The target was a riboflavin biosynthesis protein from Bacillota, possibly a single domain of it.

Target sequence: MKILDFEKRYDIPVALALGFFDCIHKGHQKLCERVIEYSKSNGIESALLTFTNDPNVLFGNEKQIYCFSDRVKVLEKCGLNVVIGASFDDKFASLSPLDFLDVLTSNFNVKSIFVGADYTFGKFAAGNVDLLREYCDSKRISLCVVPFETSDGVKISTSKLKSYVKNGQVDKLNEYLALPYFMSGEVLHARHKGTGMGFPTTNIAPDESRLQLENGIYATFCEVDGKIFKSMTNVGTKPTFSDNSISVETYIIDFSGDLYGKNIVVYFIEKMRDIVKFASQAELKAQLDNDEVNAKKILDDFERNHADSLLFRGDK

Starting minibinder: MKKTKYYQLSPENAEKARKLKDEKKIKDFIKKVLNLGDDVEFDAFMMGSEALGDPYKAFVIIYE

In silico complex, binder last:
């Protein structure tokens, strides 16, 4: 995977997908498949443009499902060759549609462009497929326009997928993603109340630009050094330290060792329950024992039903 | 350089603005929605594709 800068010049020939690409859902995957097929048939690189930052964070609004690095991870698993990163700022936001296209064709050797049927872009939405077709014709760039994508007769939308994140419905969300919904990060030093009860946890902090997953206890897989383990994960707020930081605490089943300072990936399969307070350590222990049995059942079922998925294949 | 304020239109208003397909009409609509004076300078970066499941977004940059 190559990561290129929107503001720098490159000579490599590309077939380029344009869109927002907040996450890489089934509709985006189909666009990527067409770009990859075209690039292979024409001996060029498959590329996709996405923002390196989240414009919604700049505006203090609803955040993204994935940050840039998460999107790159998914796109690499899908077989894309190139990601073009654009920083959203005042300069980018002031580009007319023609100025945007001129930057693309001046900085990148664009052989083909792939867009959705109703693609809109640039200052005051003056850019549309008709403008893009005229521009591409004048530059001898191939234009591929992709029709609306559906799943079981329902139109796929990023807004609907964001609602699944906010409501903890990762099981529904995962029907639309190439990998199960995931969070990654460096393992932090944290208090380990579960250690004395046989449930030691590892803590990560997700990227601030990401939409917050609903608090709860989840059945998860945890990737450590390329190996996948069954786990259960507590998503919550840390009230015992002086901030409102989101805590992602994972108990990795049948694992021992110090992961402090290592990077892990947590894949969310299903929300098992809400967070509750317990009157005693004995009640907490009993609940954690039951959670482990339930998580194993959920995760065993998932493995049987998704053995061929990107999650369990050793990718090359 | 001008002072800037940032405002994102609601998804409903971003869609309404996009459907106008004319820069002047879109400008007039945004002025109305944000209650901006006629001499207020602003830009709006817009993008989206319902075909890809990308909701239309309108990021308004107001210069003061």
């Amino acid at each position: 995977m190559k990561i290129l800068d929107f503001e720098k010049r490159y000579d490599i020939p590309v077939a380029l997908a344009l869109g927002f690409f907040d996450c890489i859902h089934k509709g985006h995957q189909k666009l990527c498949e067409r770009v990859i097929e075209y690039s292979k048939s024409n001996g060029i690189e498959s590329a996709l443009l996405t923002f390196t930052n989240d414009p919604n964070v700049l505006f203090g609004n609803e955040k993204q499902i994935y940050c840039f690095s998460d999107r790159v991870k998914v796109l690499e698993k899908c077989g894309l060759n190139v990601v073009i990163g654009a920083s959203f700022d005042d300069k980018f936001a002031s580009l007319s549609p023609l100025d945007f296209l001129d930057v693309l064709t001046s900085n990148f050797n664009v052989k083909s462009i792939f867009v959705g049927a109703d693609y809109t872009f640039g200052k005051f939405a003056a850019g549309n497929v008709d403008l893009l077709r005229e521009y591409c014709d004048s530059k001898r760039i191939s234009l591929c326009v992709v029709p609306f994508e559906t799943s079981d007769g329902v139109k796929i939308s990023t807004s609907k997928l964001k609602s699944y994140v906010k409501n903890g419905q990762v099981d529904k969300l995962n029907e639309y993603l190439a990998l199960p919904y995931f969070m990654s990060g460096e393992v932090l030093h944290a208090r380990h109340k579960g250690t004395g009860m046989g449930f030691p946890t590892t803590n990560i902090a997700p990227d601030e630009s990401r939409l917050q997953l609903e608090n709860g206890i989840y059945a998860t897989f945890c990737e450590v050094d390329g190996k996948i383990f069954k786990s259960m994960t507590n998503v919550g707020t840390k009230p015992t330290f002086s901030d409102n930081s989101i805590s992602v605490e994972t108990y990795i089943i049948d694992f021992s060792g110090d992961l402090y300072g290592k990077n892990i990936v947590v894949y969310f399969i299903e929300k098992m329950r809400d967070i509750v307070k317990f009157a005693s350590q004995a009640e907490l222990k009993a609940q954690l024992d039951n959670d482990e049995v339930n998580a194993k059942k959920i995760l065993d079922d998932f493995e049987r039903n998704h053995a061929d998925s990107l999650l369990f294949r050793g990718d090359k | 350089m001008k002072k800037t304020k940032y405002y994102q239109l609601s998804p409903e208003n971003a869609e309404k603005a996009r459907k106008l397909k004319d820069e002047k009409k879109i400008k007039d609509f945004i002025k109305k929605v944000l209650n901006l004076g006629d001499d207020v300078e602003f830009d709006a970066f817009m993008m989206g594709s319902e075909a890809l499941g990308d909701p239309y977004k309108a990021f308004v940059i107001i210069y003061e």

All structures and binding outcomes here were predicted, with no experimental measurements behind them.

## Step 1: M46S/A51L

With M46S/A51L, the binder was expected to bind less tightly than its parent, the starting design. Binder Met46 had rested against target Phe124 and Ala125, and binder Ala51 against target Gly116, Ala117 and Phe148. The variant could not be placed reliably, so its contacts offered no explanation. The parent was kept.

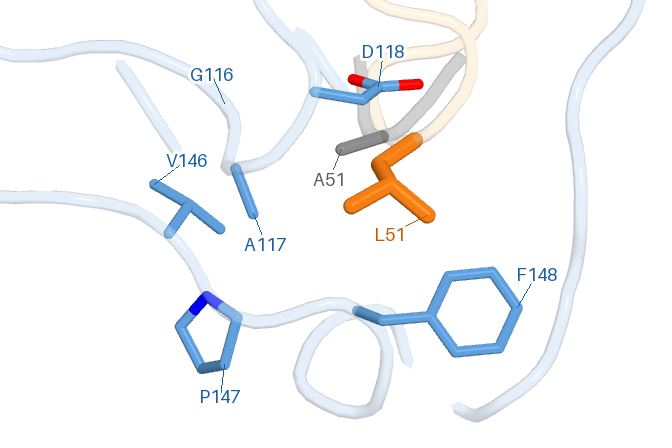
A51L near target Gly116, Ala117 and Phe148, with the old side chain gray, the new one orange and target residues blue. These views use one predicted model apiece and draw its polar contacts as dashes; some don't hold up in repeat predictions, and the text doesn't count them.

## Step 2: F42H/L52R

The change was F42H/L52R, and the predicted hold on the target was looser. Binder His42 only grazed target Phe124, where phenylalanine had packed. Binder Arg52 kept a backbone hydrogen bond to target His25 but lost leucine's contacts with target Leu31 and Gly116. Either loss of nonpolar packing could have mattered, and both substitutions were dropped.

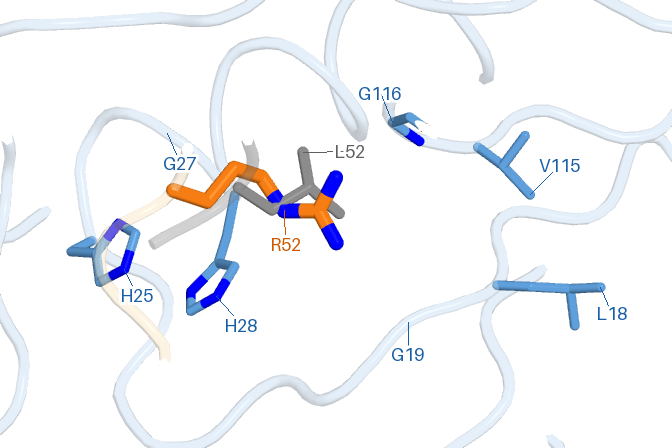
L52R near target His25, His28 and Gly116.

## Step 3: R18K/F59V

R18K/F59V left predicted binding level with the parent, which was retained. The smaller binder Val59 still reached target Phe59 and Phe88, but no longer Pro55. In the binder's first helix, Lys18 made fuller contact with target Thr120, perhaps compensating.

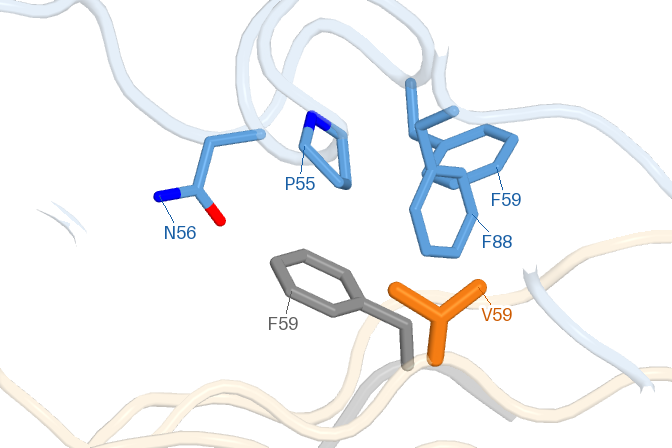
F59V beside target Pro55, Phe59 and Phe88.

## Step 4: Y6W/G48T

Carrying Y6W/G48T, the binder was predicted to attach less firmly. Binder Trp6 touched more residues but gave up tyrosine's hydrogen bond to target Asp90. Binder Thr48 lost the backbone hydrogen bond to target Thr120, possibly because this loop needed glycine's conformational freedom. Neither was kept.

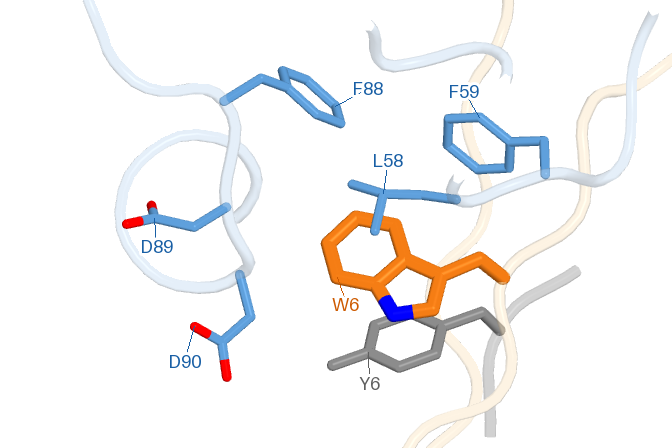
Y6W beside target Phe59, Phe88 and Asp90.

## Step 5: E23Y/F45M

With E23Y/F45M, weaker binding was expected, so the parent stayed. Binder Tyr23 met target Phe124, as glutamate had. In the binder's second strand, Met45 retained target Phe88, Phe92 and Ala93 but lost Gly122, which also lost its backbone hydrogen bond to binder Met46. A flexible chain may have braced the strand less well than a ring.

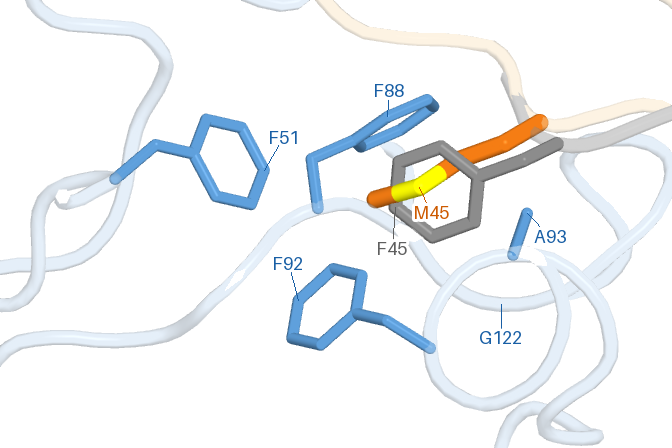
F45M among target Phe88, Phe92, Ala93 and Gly122.

## Step 6: F45W

The substitution was F45W, and the modelled hold became far tighter. Binder Trp45 preserved the contacts with target Phe88, Phe92, Ala93 and Gly122 and extended to Leu95 and Phe100. The larger indole ring probably filled this hydrophobic pocket more completely. This single substitution gave the new parent.

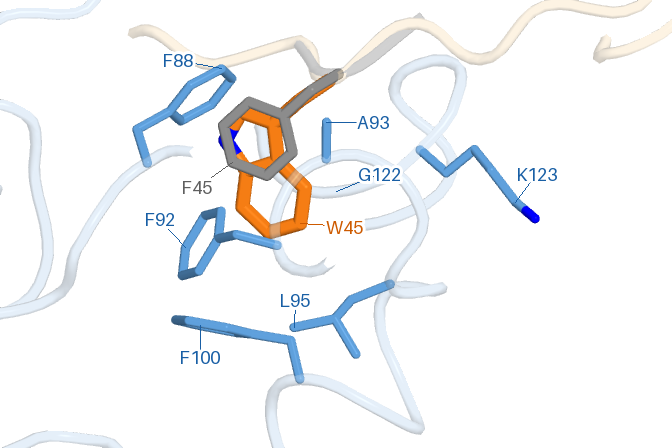
F45W among target Phe88, Phe92, Leu95 and Phe100.

## Step 7: Y6R/F59Y

Y6R/F59Y raised predicted binding above the parent's. In the binder's first strand, Arg6 still lay against target Leu58 and Phe59 and added a salt bridge to Asp90. In its third strand, Tyr59 gained a hydrogen bond to target Asn56, keeping the ring's packing except with target Phe20. Either new polar interaction may have helped, and both substitutions were carried forward.

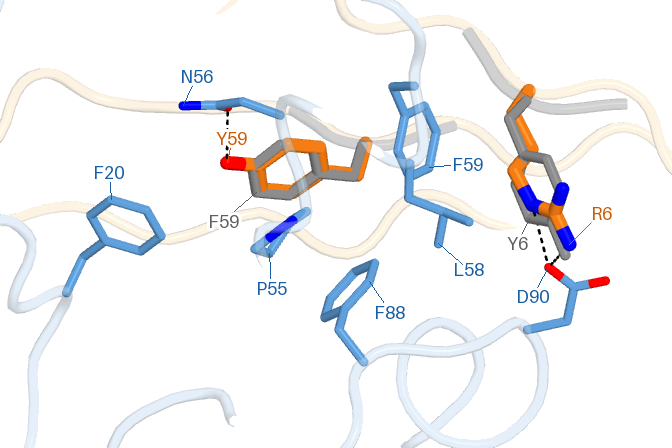
Y6R/F59Y near target Asn56, Leu58, Phe59 and Asp90.

## Step 8: A44F/Y56E

Carrying A44F/Y56E, the binder was expected to attach far less firmly, and the pair was discarded. Binder Phe44 made the same contacts with target Phe124 as alanine. Binder Glu56 lost tyrosine's hydrogen bonds to target Asp118 and its packing against Thr120. Repulsion between the two carboxylates may have contributed.

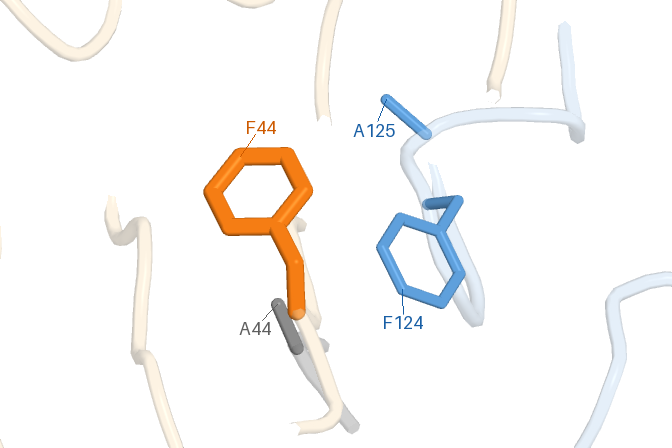
A44F beside target Phe124 and Ala125.

## Step 9: G53D/I61K

The change was G53D/I61K, and the computed hold was much looser. Binder Lys61 formed a salt bridge with target Asp90 but lost isoleucine's contacts with target Phe59 and Ala93. Binder Asp53 engaged target His25, which glycine had only brushed. Lost hydrophobic packing or loop strain may have outweighed these gains. The parent remained.

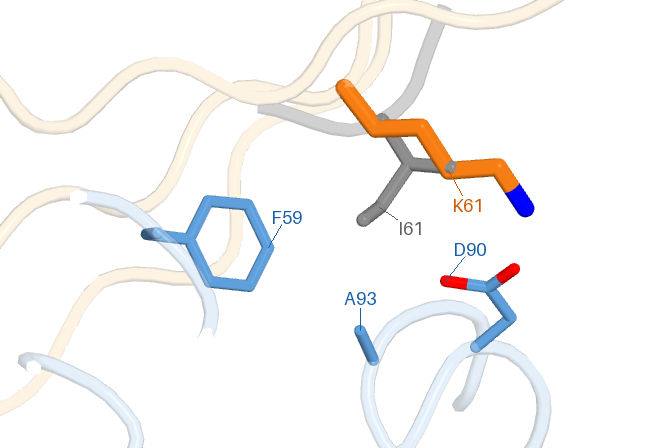
I61K near target Phe59, Asp90 and Ala93.

## Step 10: A51Q/Y59M

A51Q/Y59M sent predicted binding far below the parent's and was not adopted. Binder Gln51 hydrogen-bonded to the backbone of target Ala117, but both it and binder Leu52 lost contact with target Gly116, suggesting a crowded loop. Binder Met59 kept its packing partners but lacked tyrosine's hydrogen bond to target Asn56.

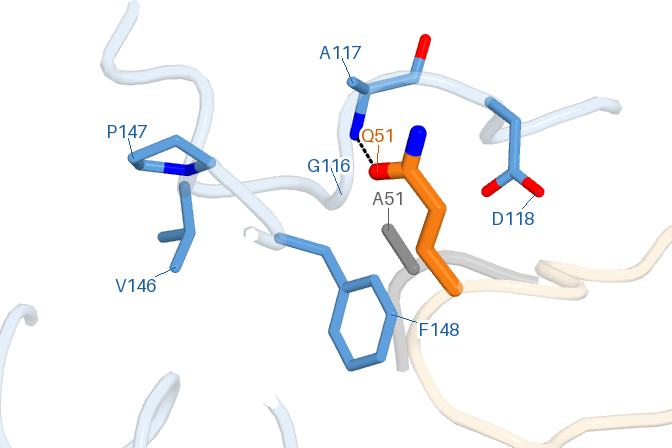
A51Q near target Gly116, Ala117, Asp118 and Phe148.

## Step 11: E23F/M46Y

With E23F/M46Y, the binder was expected to bind less tightly, and the parent stood. Both positions kept their contacts, including target Phe124, and binder Tyr46 added target Thr120. Binder Gln8 lost its hydrogen bond to target Asn56, but the local contacts did not explain the decline.

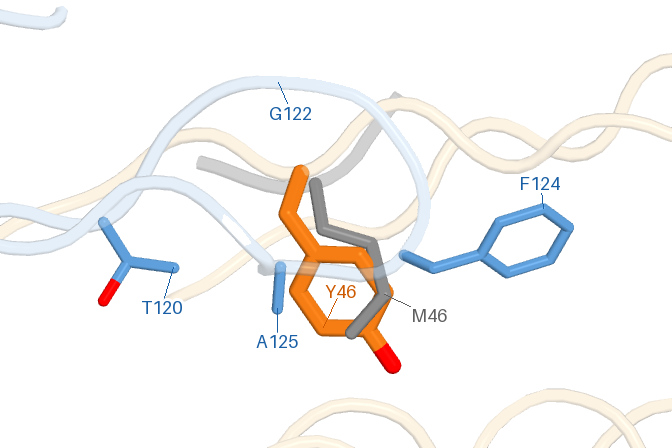
M46Y beside target Thr120, Gly122, Phe124 and Ala125.

## Step 12: F42E/Y56K

The substitutions were F42E/Y56K, and the predicted hold was far looser. No dependable model of the complex emerged. In the parent, which was kept, binder Phe42 covered target Phe124 and binder Tyr56 engaged target Asp118 and Thr120. Charged side chains were plausibly poor replacements for one or both rings.

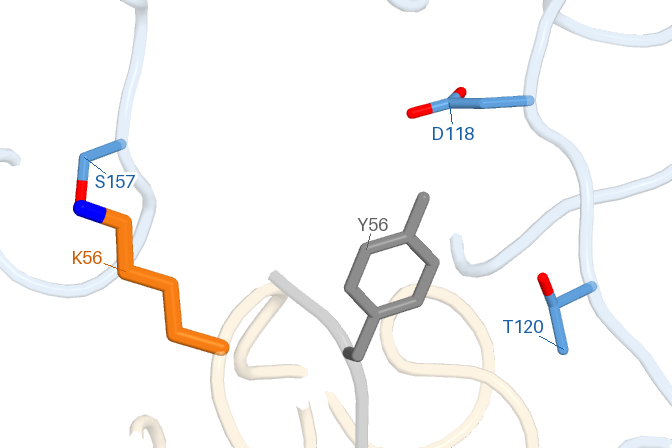
Y56K laid onto the parent's pose, near target Asp118, Thr120 and Ser157.

## Step 13: L52I/P55S

L52I/P55S moved predicted binding up and became the parent. Binder Ile52 kept target Leu31, exchanged Gly116 for Phe21 and gained a backbone hydrogen bond with His28. Binder Ser55 made no lasting contact, where proline had skimmed target Thr158. Isoleucine's branching or the removal of a rigid proline may have helped the loop settle.

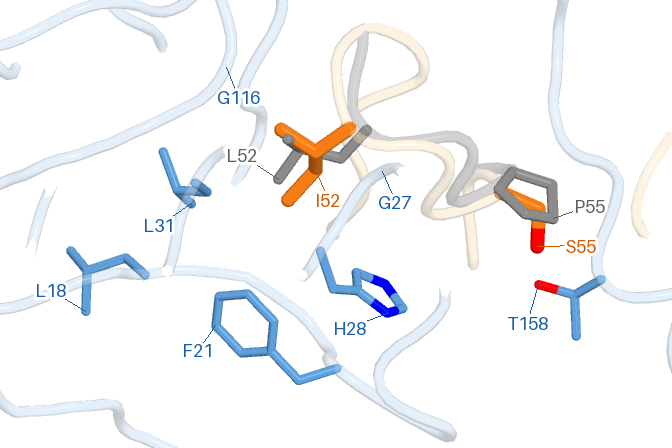
L52I/P55S near target Phe21, His28, Leu31 and Thr158.

## Step 14: Q8M/P11E

Carrying Q8M/P11E, the binder was predicted to attach about as firmly as the parent, which stayed. Binder Met8 traded hydrogen bonds to target Asn56 and Asn61 for packing against target Pro55, Asn56 and Phe59, perhaps an even exchange. Binder Glu11 hardly reached target Ser159.

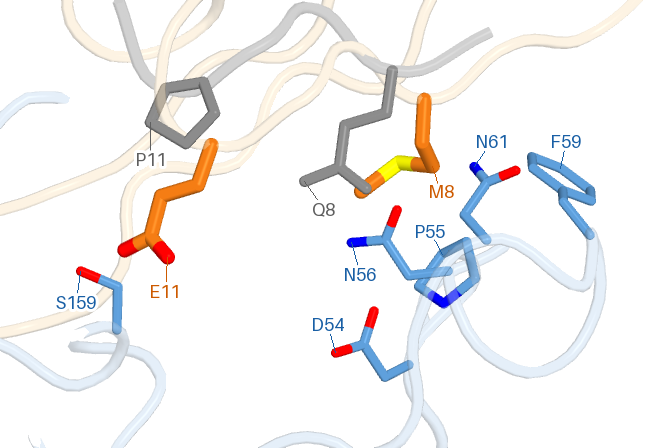
Q8M/P11E near target Pro55, Asn56, Asn61 and Ser159.

## Step 15: E23I/V60T

With E23I/V60T, binding was expected to weaken, and the pair was set aside. Binder Ile23 still met target Phe124, while binder Thr60 lost only a marginal contact with target Phe59. Elsewhere, hydrogen bonds from binder Thr4 to target Asp90 and from binder Tyr56 to target Asp118 disappeared, so the effect may have been indirect.

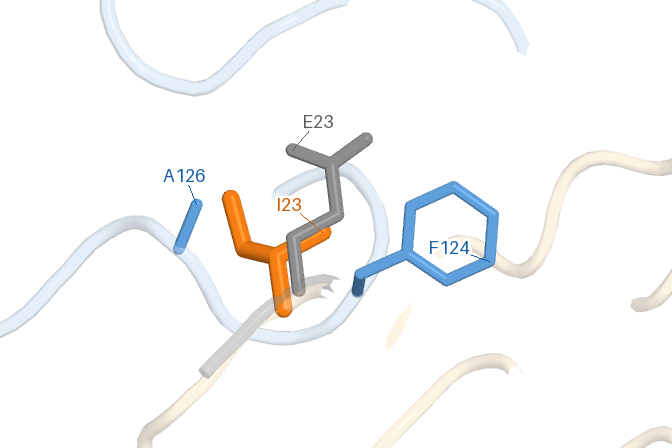
E23I beside target Phe124 and Ala126.

## Step 16: K57F

The change was K57F, and the modelled hold loosened. Binder Phe57, in the third strand, kept lysine's contact with target Phe20 and added Phe51, Pro55 and Phe88. However, binder Tyr59 lost target Pro55, and binder Tyr56 lost target Thr120. The ring may have displaced useful neighbours, so lysine was retained.

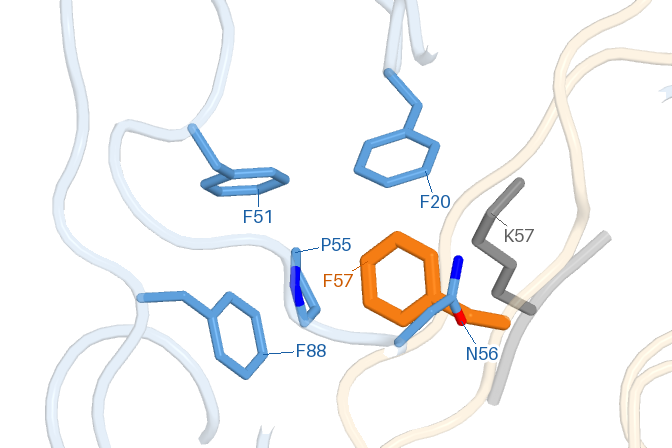
K57F among target Phe20, Phe51, Pro55 and Phe88.

## Final design and target preferences

The best design carried Y6R/F45W/L52I/P55S/F59Y and was predicted to bind far more tightly than the start.

Final sequence: MKKTKRYQLSPENAEKARKLKDEKKIKDFIKKVLNLGDDVEFDAWMMGSEAIGDSYKAYVIIYE

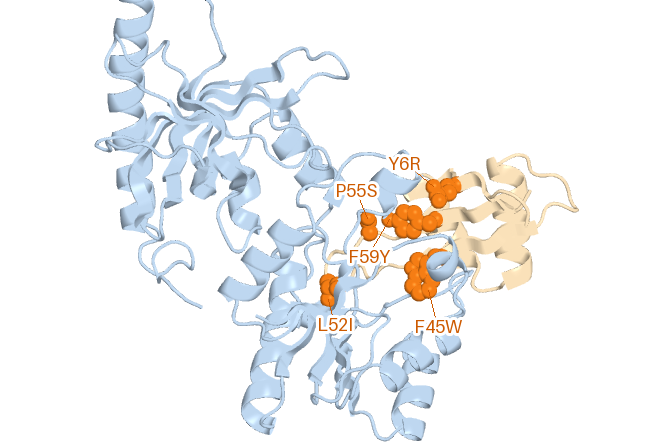
The final complex, with the target pale blue, the binder pale orange and side chains that differ from the start as orange spheres.

The predictions most clearly favored tryptophan at binder position 45, in the pocket lined by target Phe88, Phe92, Leu95 and Phe100. They also favored two binder pairs whose members were never tested alone: Arg6 with Tyr59, adding polar bonds to target Asp90 and Asn56, and Ile52 with Ser55 in the loop.

The favored binder also kept Phe42 and Met46 against target Phe124, Tyr56 at target Asp118, hydrophobic Ile61, Lys57, and small loop residues at 48, 51 and 53. Apart from Lys57, that evidence came from paired substitutions. The predictions argued against placing charges at binder positions 42, 52, 56 or 61, enlarging the small loop residues, or adding bulk merely to gain contacts.